# Side-chain swaps in a nanobody designed against a bacterial anti-sigma factor antagonist

Target, a bacterial anti-sigma factor antagonist: MNLVFDIIKISQVTTDKLDYATIIFKALLPKKVDIDNSKDLWIFFKTLISGGALKIYVDLKELEYIDSSGIGVMINTAKVIRKQNGDIVLANVSDEIKYIFKVINLENFIKIYKTEVEALKTFRYVG

Starting nanobody (VHH): QVQLVESGGGLVQPGRSLRLSCAASGYTIGDDYAAWYRQAPGKQRELVASILPFGVILYADSVKGRFTISRDNGKNTVYLQMNSLKPEDTAVYYCNVGLLGYWGQGTQVTVSS

Modelled complex:
């Protein structure tokens, strides 16, 4: 009940083509992602991908706690979006959460960046 | 009182198979995180395989295609099927359930030519 969502447009190109390849979907995770809200989070990401989302950026700057169900959502989202030639990336991970991600080797499966700027560059965002 | 009991380790020749088991009591694994780690002498403990909610399974690159992690919730047990074993798989194998949670005592696997 606490997911903040936003859209970031990639820098203008000179074609008249406008599609989801030019849009980055930003999700700001709440303080906690666990079994109580992870199913709703999964439904949200799944719905975005079904609607055509190709570029998902997840901002973890407010995240203080995540359990295995929340991590499972991130990984499952990556599997599904990659089938559509899209991707999901993460940024702004606290040291506490980074330790959990290291224990399970999450960075071998999902790219995790220090900053939003670095994360958005993977989607050819300029700015 | 949570206990994890690993079994199935031993001494085997290269190319052979072993199946490790980790039976939990006092804790219901369910769909929670379960994993196998290993530690060779003088090395740091490393992740071998993990199983997470939503049917997500991860393997270390060194074991992909040879090892299979699975779970039987009716027996509250996690398994590691290890095929095509190599000398570099020699290590103590540890079961872990729950993120940063419970660990077994380890079971020795030795692959010797």
């Amino acid at each position: 009940m606490n997911l903040v969502f936003d859209i970031i447009k990639i820098s203008q190109v000179t074609t008249d083509k406008l599609d989801y390849a030019t849009i980055i979907f930003k999700a700001l995770l709440p303080k906690k992602v666990d079994i109580d809200n992870s199913k709703d989070l999964w439904i949200f990401f799944k719905t975005l991908i079904s609607g055509g989302a190709l570029k998902i950026y997840v901002d973890l700057k407010e995240l203080e706690y995540i359990d295995s169900s929340g991590i499972g959502v991130m990984i499952n989202t990556a599997k599904v979006i990659r089938k559509q030639n899209g991707d999901i990336v993460l940024a702004n991970v606290s040291d506490e959460i980074k330790y959990i991600f290291k224990v399970i080797n999450l960075e071998n499966f999902i790219k995790i960046y220090k900053t939003e700027v670095e994360a958005l560059k993977t989607f050819r965002y300029v700015g | 009182q949570v206990q994890l009991v690993e079994s199935g380790g031993g001494l085997v020749q290269p190319g052979r198979s072993l199946r490790l088991s980790c039976a939990a009591s006092g804790y219901t694994i369910g769909d929670d995180y379960a994993a196998w780690y290993r530690q060779a002498p003088g090395k740091q403990r490393e992740l071998v395989a993990s199983i997470l909610p939503f049917g997500v399974i991860l393997y270390a690159d060194s074991v992909k295609g040879r090892f299979t992690i699975s779970r039987d919730n009716g027996k509250n047990t996690v398994y590691l099927q290890m095929n095509s074993l190599k000398p570099e798989d020699t290590a103590v194998y540890y079961c872990n359930v729950g993120l940063l949670g419970y660990w077994g005592q380890g079971t020795q696997v030795t692959v010797s030519s």

The site was largely helical. In the starting complex, binder CDR2 residues Leu52, Pro53, Phe54, Val56 and Leu58 covered target Ser68, Ser69, Ile71, Val73, Ile75 and Phe109. From CDR1, Asp32 hydrogen-bonded to target Ser68, while CDR3 residues Leu99 and Leu100 met target Asp67, Ile71, Ile100 and Val103. Binder Tyr33, Tyr37 and Leu47 lay along target Val103 to Asn105.

All structures and binding outcomes here were computed in silico, not measured. Each variant was made from the running best and compared with it. Residues are numbered sequentially along each chain, not by an antibody scheme.

## 1. L100A

Per the model, L100A probably lowered affinity for the target. Binder Leu100, in CDR3, had rested against target Val103, and the alanine variant had no reliable pose. A methyl group was presumably too short to cover that nonpolar surface.

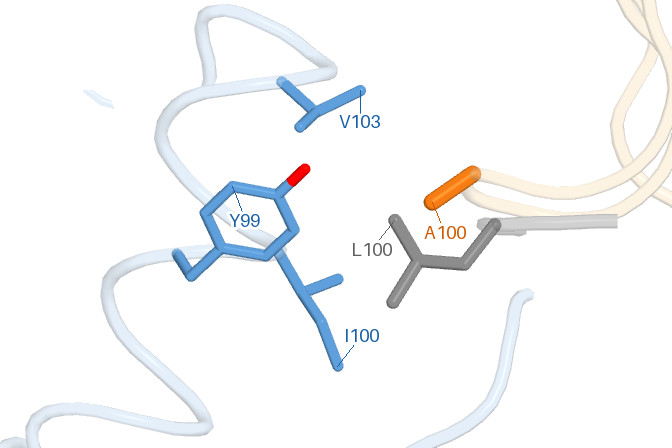
L100A near target Tyr99, Ile100 and Val103, with the old side chain gray, the new one orange and target residues blue. Dashes in these pictures mark polar contacts in a single prediction; some don't hold up in repeat predictions, and the text doesn't count them.

## 2. D32Q

The D32Q form was predicted to perform worse than the running best. Binder Asp32 had hydrogen-bonded to target Ser68, and with glutamine the nanobody could not be placed with confidence. Glutamine can also form such bonds, but its extra length and lack of charge may have suited the serine hydroxyl less well.

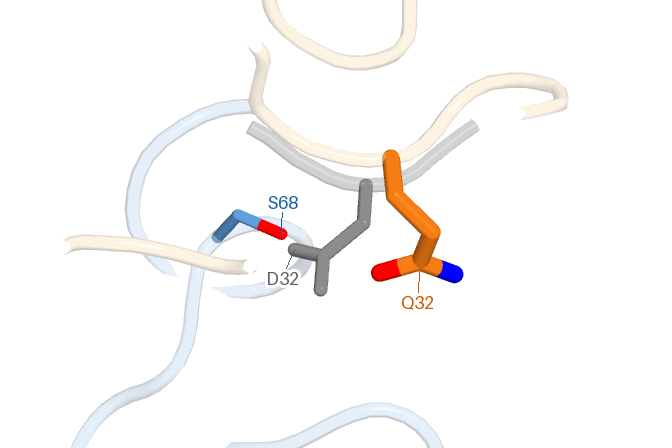
D32Q beside target Ser68.

## 3. L58P

L58P was classified as strongly affinity-reducing in the prediction. Binder Leu58, at the end of CDR2, had lain against target Ile75 and Phe109; proline left the binding mode uncertain. Its ring offers less reach and removes a backbone NH, which could have disturbed the strand carrying it.

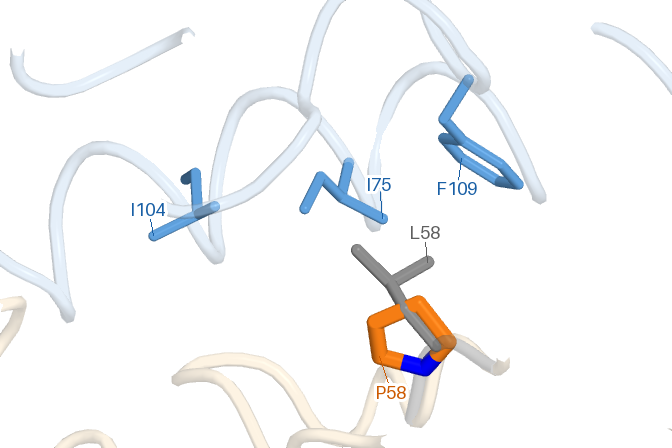
L58P laid onto the earlier design's pose, with target Ile75, Ile104 and Phe109.

## 4. L100I

L100I was evaluated for its effect on binding, and the computed call was unfavorable. No dependable complex emerged to replace the one in which binder Leu100 touched target Val103. Since both alanine and leucine's own isomer fell short, the position appeared to need leucine's shape as well as its hydrophobicity.

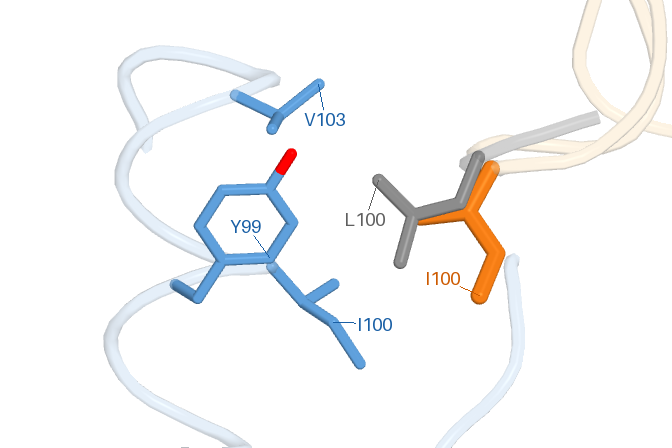
L100I near target Tyr99, Ile100 and Val103.

## 5. L52I

L52I, when placed in the running best, shifted predicted binding unfavorably. Binder Leu52, in CDR2, had sat against target Ile71, and the variant's pose was unresolved. Isoleucine branches at the β-carbon, so it may have crowded its own backbone while presenting less bulk toward the target helix.

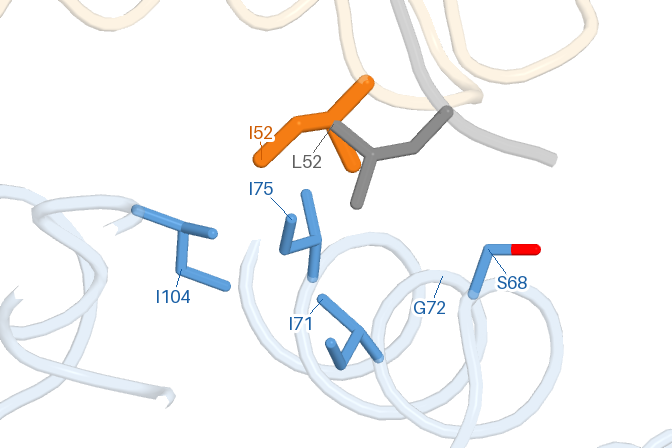
L52I among target Ser68, Ile71, Gly72, Ile75 and Ile104.

## 6. P53L

With P53L, modelled binding deteriorated relative to the running best. Binder Pro53 had fitted against target Ser68 and Ser69, whereas leucine yielded no trustworthy placement. The compact ring probably suited this close approach to small residues, and it may also have held the CDR2 turn in shape.

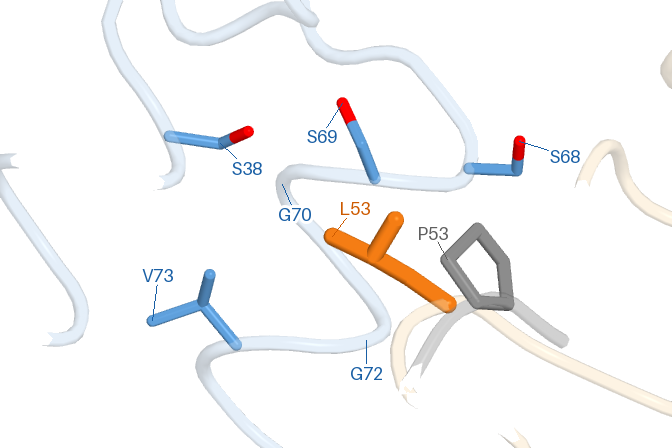
P53L laid onto the earlier design's pose, with target Ser68, Ser69, Gly72 and Val73.

## 7. D32S

According to the model, D32S probably lowered affinity sharply. The bond from binder Asp32 to target Ser68 had no identifiable successor, because the complex was poorly defined. With a longer and a shorter neutral replacement both predicted to be weaker, aspartate's charge, its reach or both seemed to matter.

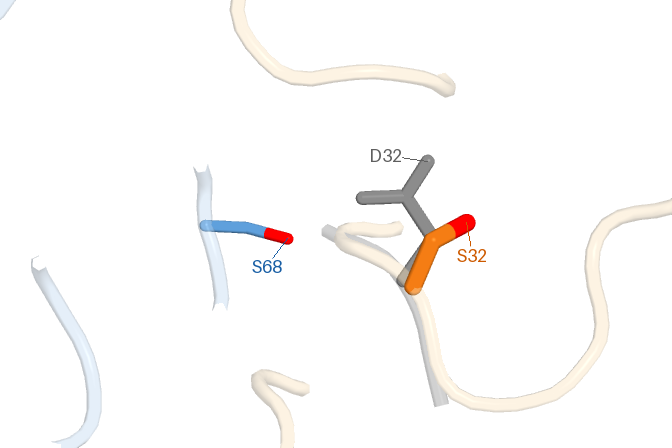
D32S beside target Ser68.

## 8. G101T

The G101T form was predicted to perform better than the running best and was carried forward. Neither glycine nor threonine at this CDR3 position touched the target consistently, but neighboring binder Leu100 gained a contact with target Ile104. The benefit was plausibly indirect: threonine restricts the backbone more than glycine and may have steadied the loop.

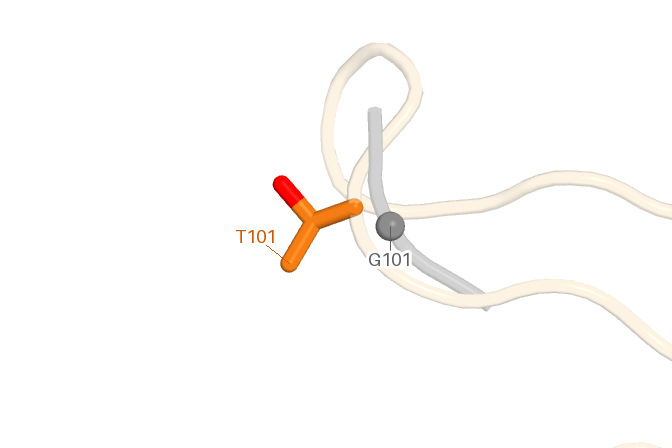
G101T, with no target residue close enough to be drawn.

## 9. F54H

F54H was classified as affinity-neutral in the prediction and was not kept. Binder Phe54, in CDR2, had nestled against target Trp42, Ser69 and Val73. The variant adopted a different pose, with His54 against target Ile75 and Phe109 and hydrogen-bonded to the Ile104 backbone. The tie therefore did not show that histidine could fill phenylalanine's original place.

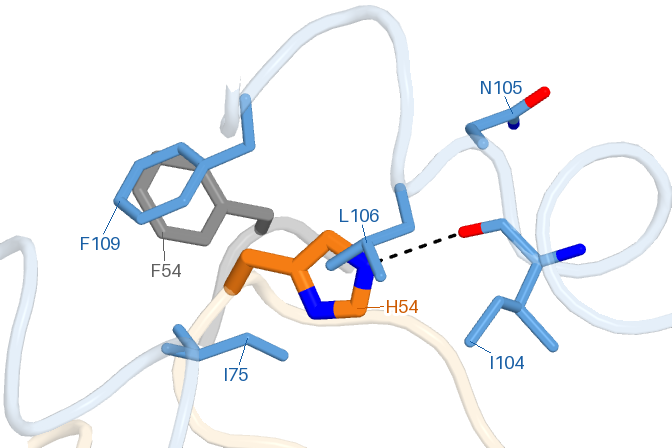
F54H with the old binder laid onto the new pose, near target Ile75, Ile104 and Phe109.

## 10. L58N

For L58N, the computed verdict on binding was strongly unfavorable. Binder Leu58 had covered target Ile75, and the asparagine variant found no convincing pose. Asparagine is close to leucine in shape, which suggested that the cost lay in setting a polar amide against a hydrocarbon surface.

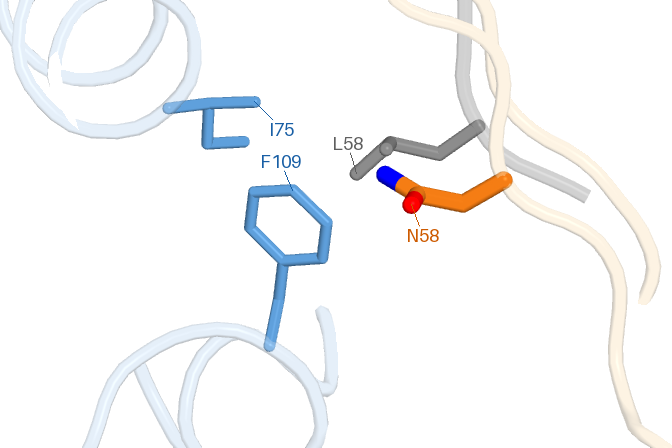
L58N near target Ile75 and Phe109.

## 11. L58I

L58I left predicted binding about where it was, and leucine was retained. Where binder Leu58 had packed against target Ile75, isoleucine only grazed Ile75 and Ile104, and binder Val56 lost touch with target Asn76. Read alongside proline and asparagine, this implied that a nonpolar side chain on an ordinary backbone mattered more here than a snug fit.

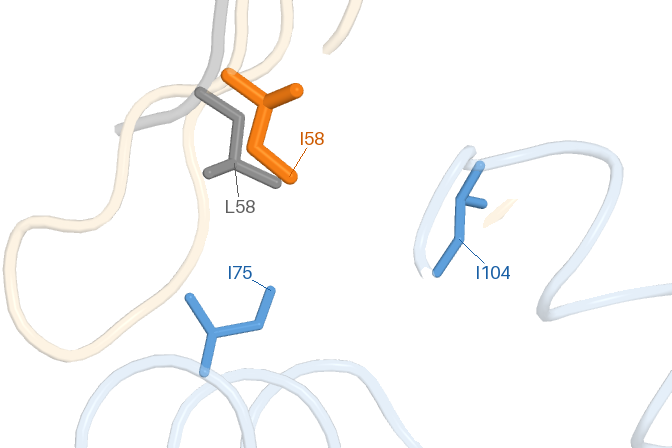
L58I near target Ile75 and Ile104.

## 12. V56A

With V56A, modelled binding improved, and the swap joined G101T in the running best. Binder Val56, in CDR2, had touched target Gly72, Ile75 and Asn76; alanine kept Gly72 and Ile75. Meanwhile binder Leu52 gained contacts with target Ser68 and Ile75, and the Phe54 backbone formed a hydrogen bond to target Asn76. Trimming the side chain apparently let the loop settle closer to the helix.

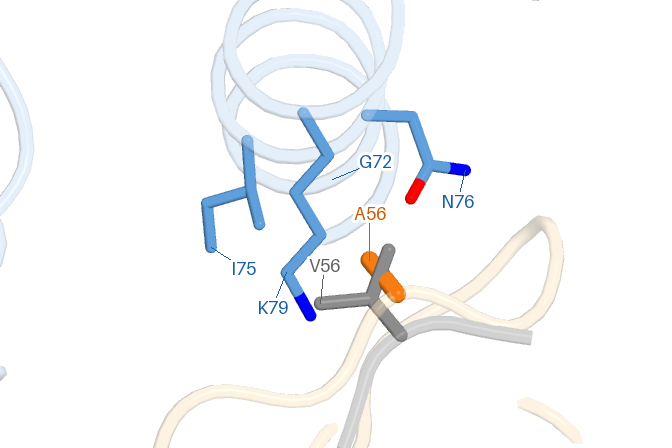
V56A facing target Gly72, Ile75, Asn76 and Lys79.

## 13. L52I

Per the model, L52I in the G101T/V56A background probably lowered affinity substantially. Binder Leu52 had spanned target Ser68, Ile71, Gly72 and Ile75, but isoleucine reached only Ile71 and Ile75. Binder Ala56 also parted from target Gly72, and Leu58 from Asn105, although Leu99 picked up target Ser68. The pattern supported the idea that β-branching fitted this stretch of helix poorly.

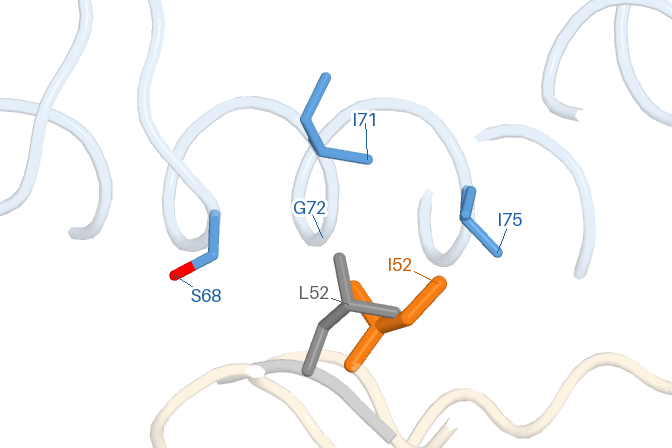
L52I against target Ser68, Ile71, Gly72 and Ile75.

## 14. I29V

The I29V form was predicted to perform on a par with the running best and was set aside. Neither residue at this CDR1 position made a lasting contact with the target, consistent with a small change outside the interface. Binder Leu58 lost its contact with target Asn105 at no evident cost.

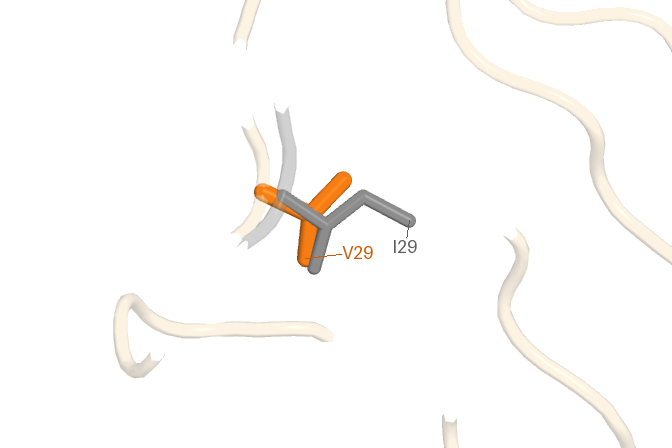
I29V, with no target residue near enough to be shown.

## 15. L99Y

L99Y was classed by the model as strongly affinity-reducing. Binder Leu99, in CDR3, had been tucked against target Asp67 and Ile71, and tyrosine gave no credible arrangement of the complex. A long, rigid phenol may have been unable to fit a space that suited leucine.

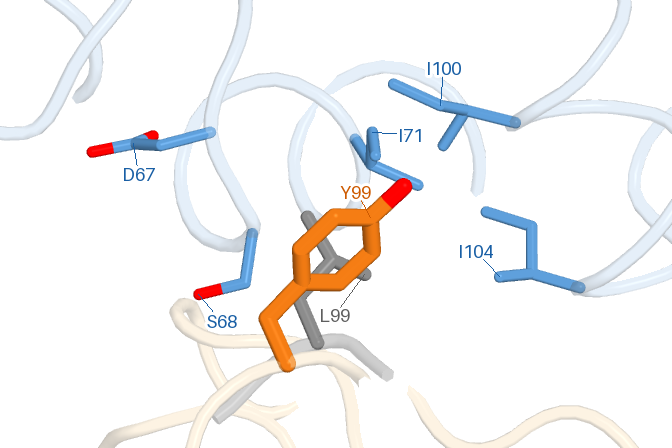
L99Y laid onto the earlier design's pose, with target Asp67, Ser68, Ile71 and Ile104.

## 16. F54Y

F54Y received a favorable computed call on binding and was added to the running best. Tyrosine preserved the packing of binder Phe54 against target Ser38, Lys39, Trp42, Ser69 and Val73, along with its backbone bond to Asn76. It also formed hydrogen bonds to target Ser38 and the Lys39 backbone. The added hydroxyl seemingly satisfied the pocket's polar rim while the ring stayed in place, which the smaller histidine had not done.

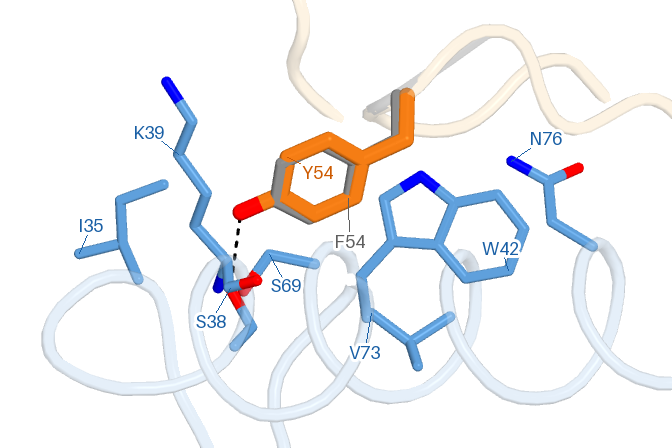
F54Y among target Ser38, Lys39, Trp42, Ser69, Val73 and Asn76.

## 17. L52W

L52W shifted predicted binding favorably and was carried forward. Tryptophan retained the contacts of binder Leu52 with target Ser68, Ile71, Gly72 and Ile75, and extended to Ile104. Lacking a side chain, Gly72 probably left room for the broad indole, which, like leucine, is unbranched at the β-carbon.

The surroundings also adjusted. Target Asn76 exchanged its bond to the binder Tyr54 backbone for bonds to the Pro53 and Ala56 backbones. Binder Ala56 now touched Asn76 instead of Gly72, and framework Tyr37 no longer packed against target Val103.

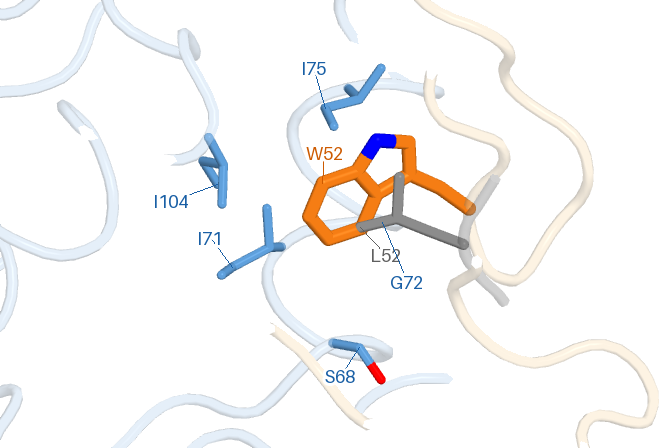
L52W against target Ser68, Ile71, Gly72, Ile75 and Ile104.

## 18. I57W

With I57W, modelled binding remained essentially unchanged, and the swap was not adopted. Both residues at this CDR2 position bonded to target Lys79 through the backbone, which may explain why the side chain mattered little. Binder Tyr37 regained target Val103, and a backbone bond to target Asn76 passed from binder Ala56 to Tyr54.

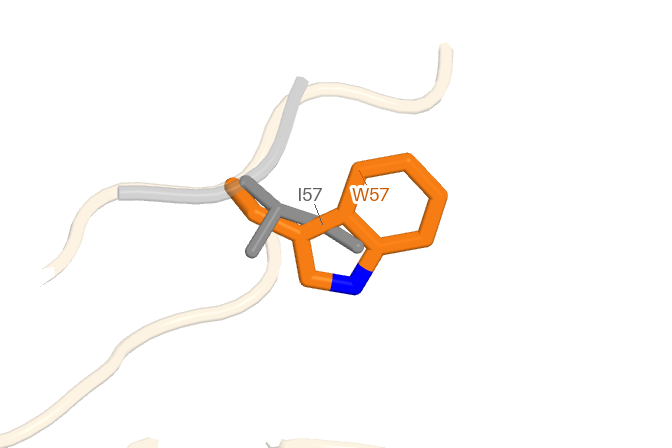
I57W, with no target residue close enough to be drawn.

## 19. L99P

The model indicated that L99P probably lowered affinity severely. Binder Leu99 had contacted target Asp67, Ser68 and Ile71, while the proline variant could not be positioned reliably. Proline likely shortened the side chain's reach and constrained CDR3. Together with tyrosine, it pointed to a need for a medium-sized, flexible aliphatic residue.

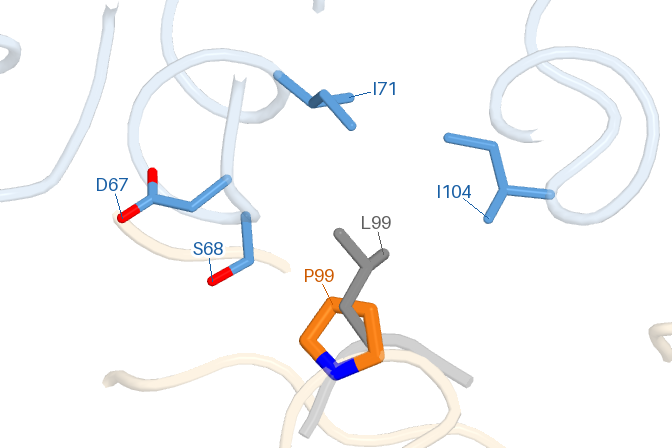
L99P near target Asp67, Ser68, Ile71 and Ile104.

## The resulting design

The best design overall carried L52W/F54Y/V56A/G101T. It was predicted to bind far better than the starting nanobody, with a confidently modelled interface.

Final sequence: QVQLVESGGGLVQPGRSLRLSCAASGYTIGDDYAAWYRQAPGKQRELVASIWPYGAILYADSVKGRFTISRDNGKNTVYLQMNSLKPEDTAVYYCNVGLLTYWGQGTQVTVSS

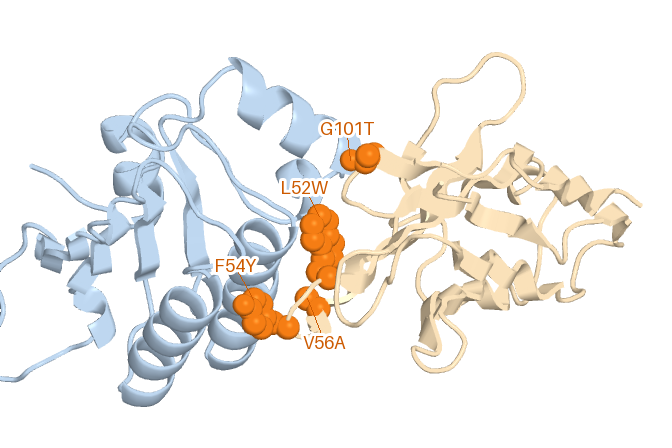
The final complex, with the target pale blue, the binder pale orange and side chains that differ from the start as orange spheres.

## What the target wants from a binder

The predictions favored a CDR2 fitted closely to the target helix running from Ser68 to Lys79. Binder position 52 did best with a broad tryptophan over target Ile71, Gly72, Ile75 and Ile104, and position 53 with its compact proline. Position 54 preferred tyrosine, pairing a ring beside target Trp42 and Val73 with hydrogen bonds to Ser38 and Lys39. A small alanine at 56 suited the loop's backbone bonding to target Asn76, while 58 needed leucine or isoleucine near target Ile75.

Outside CDR2, the predictions favored binder Asp32 opposite target Ser68, Leu99 against target Asp67 and Ile71, and Leu100 against target Val103 and Ile104, with threonine at 101 as a likely indirect support. Binder positions 29 and 57 tolerated the swaps tried.

The binder changes to avoid, by the same predictions, were isoleucine at 52 or 100, alanine at 100, leucine at 53, glutamine or serine at 32, asparagine or proline at 58, and tyrosine or proline at 99.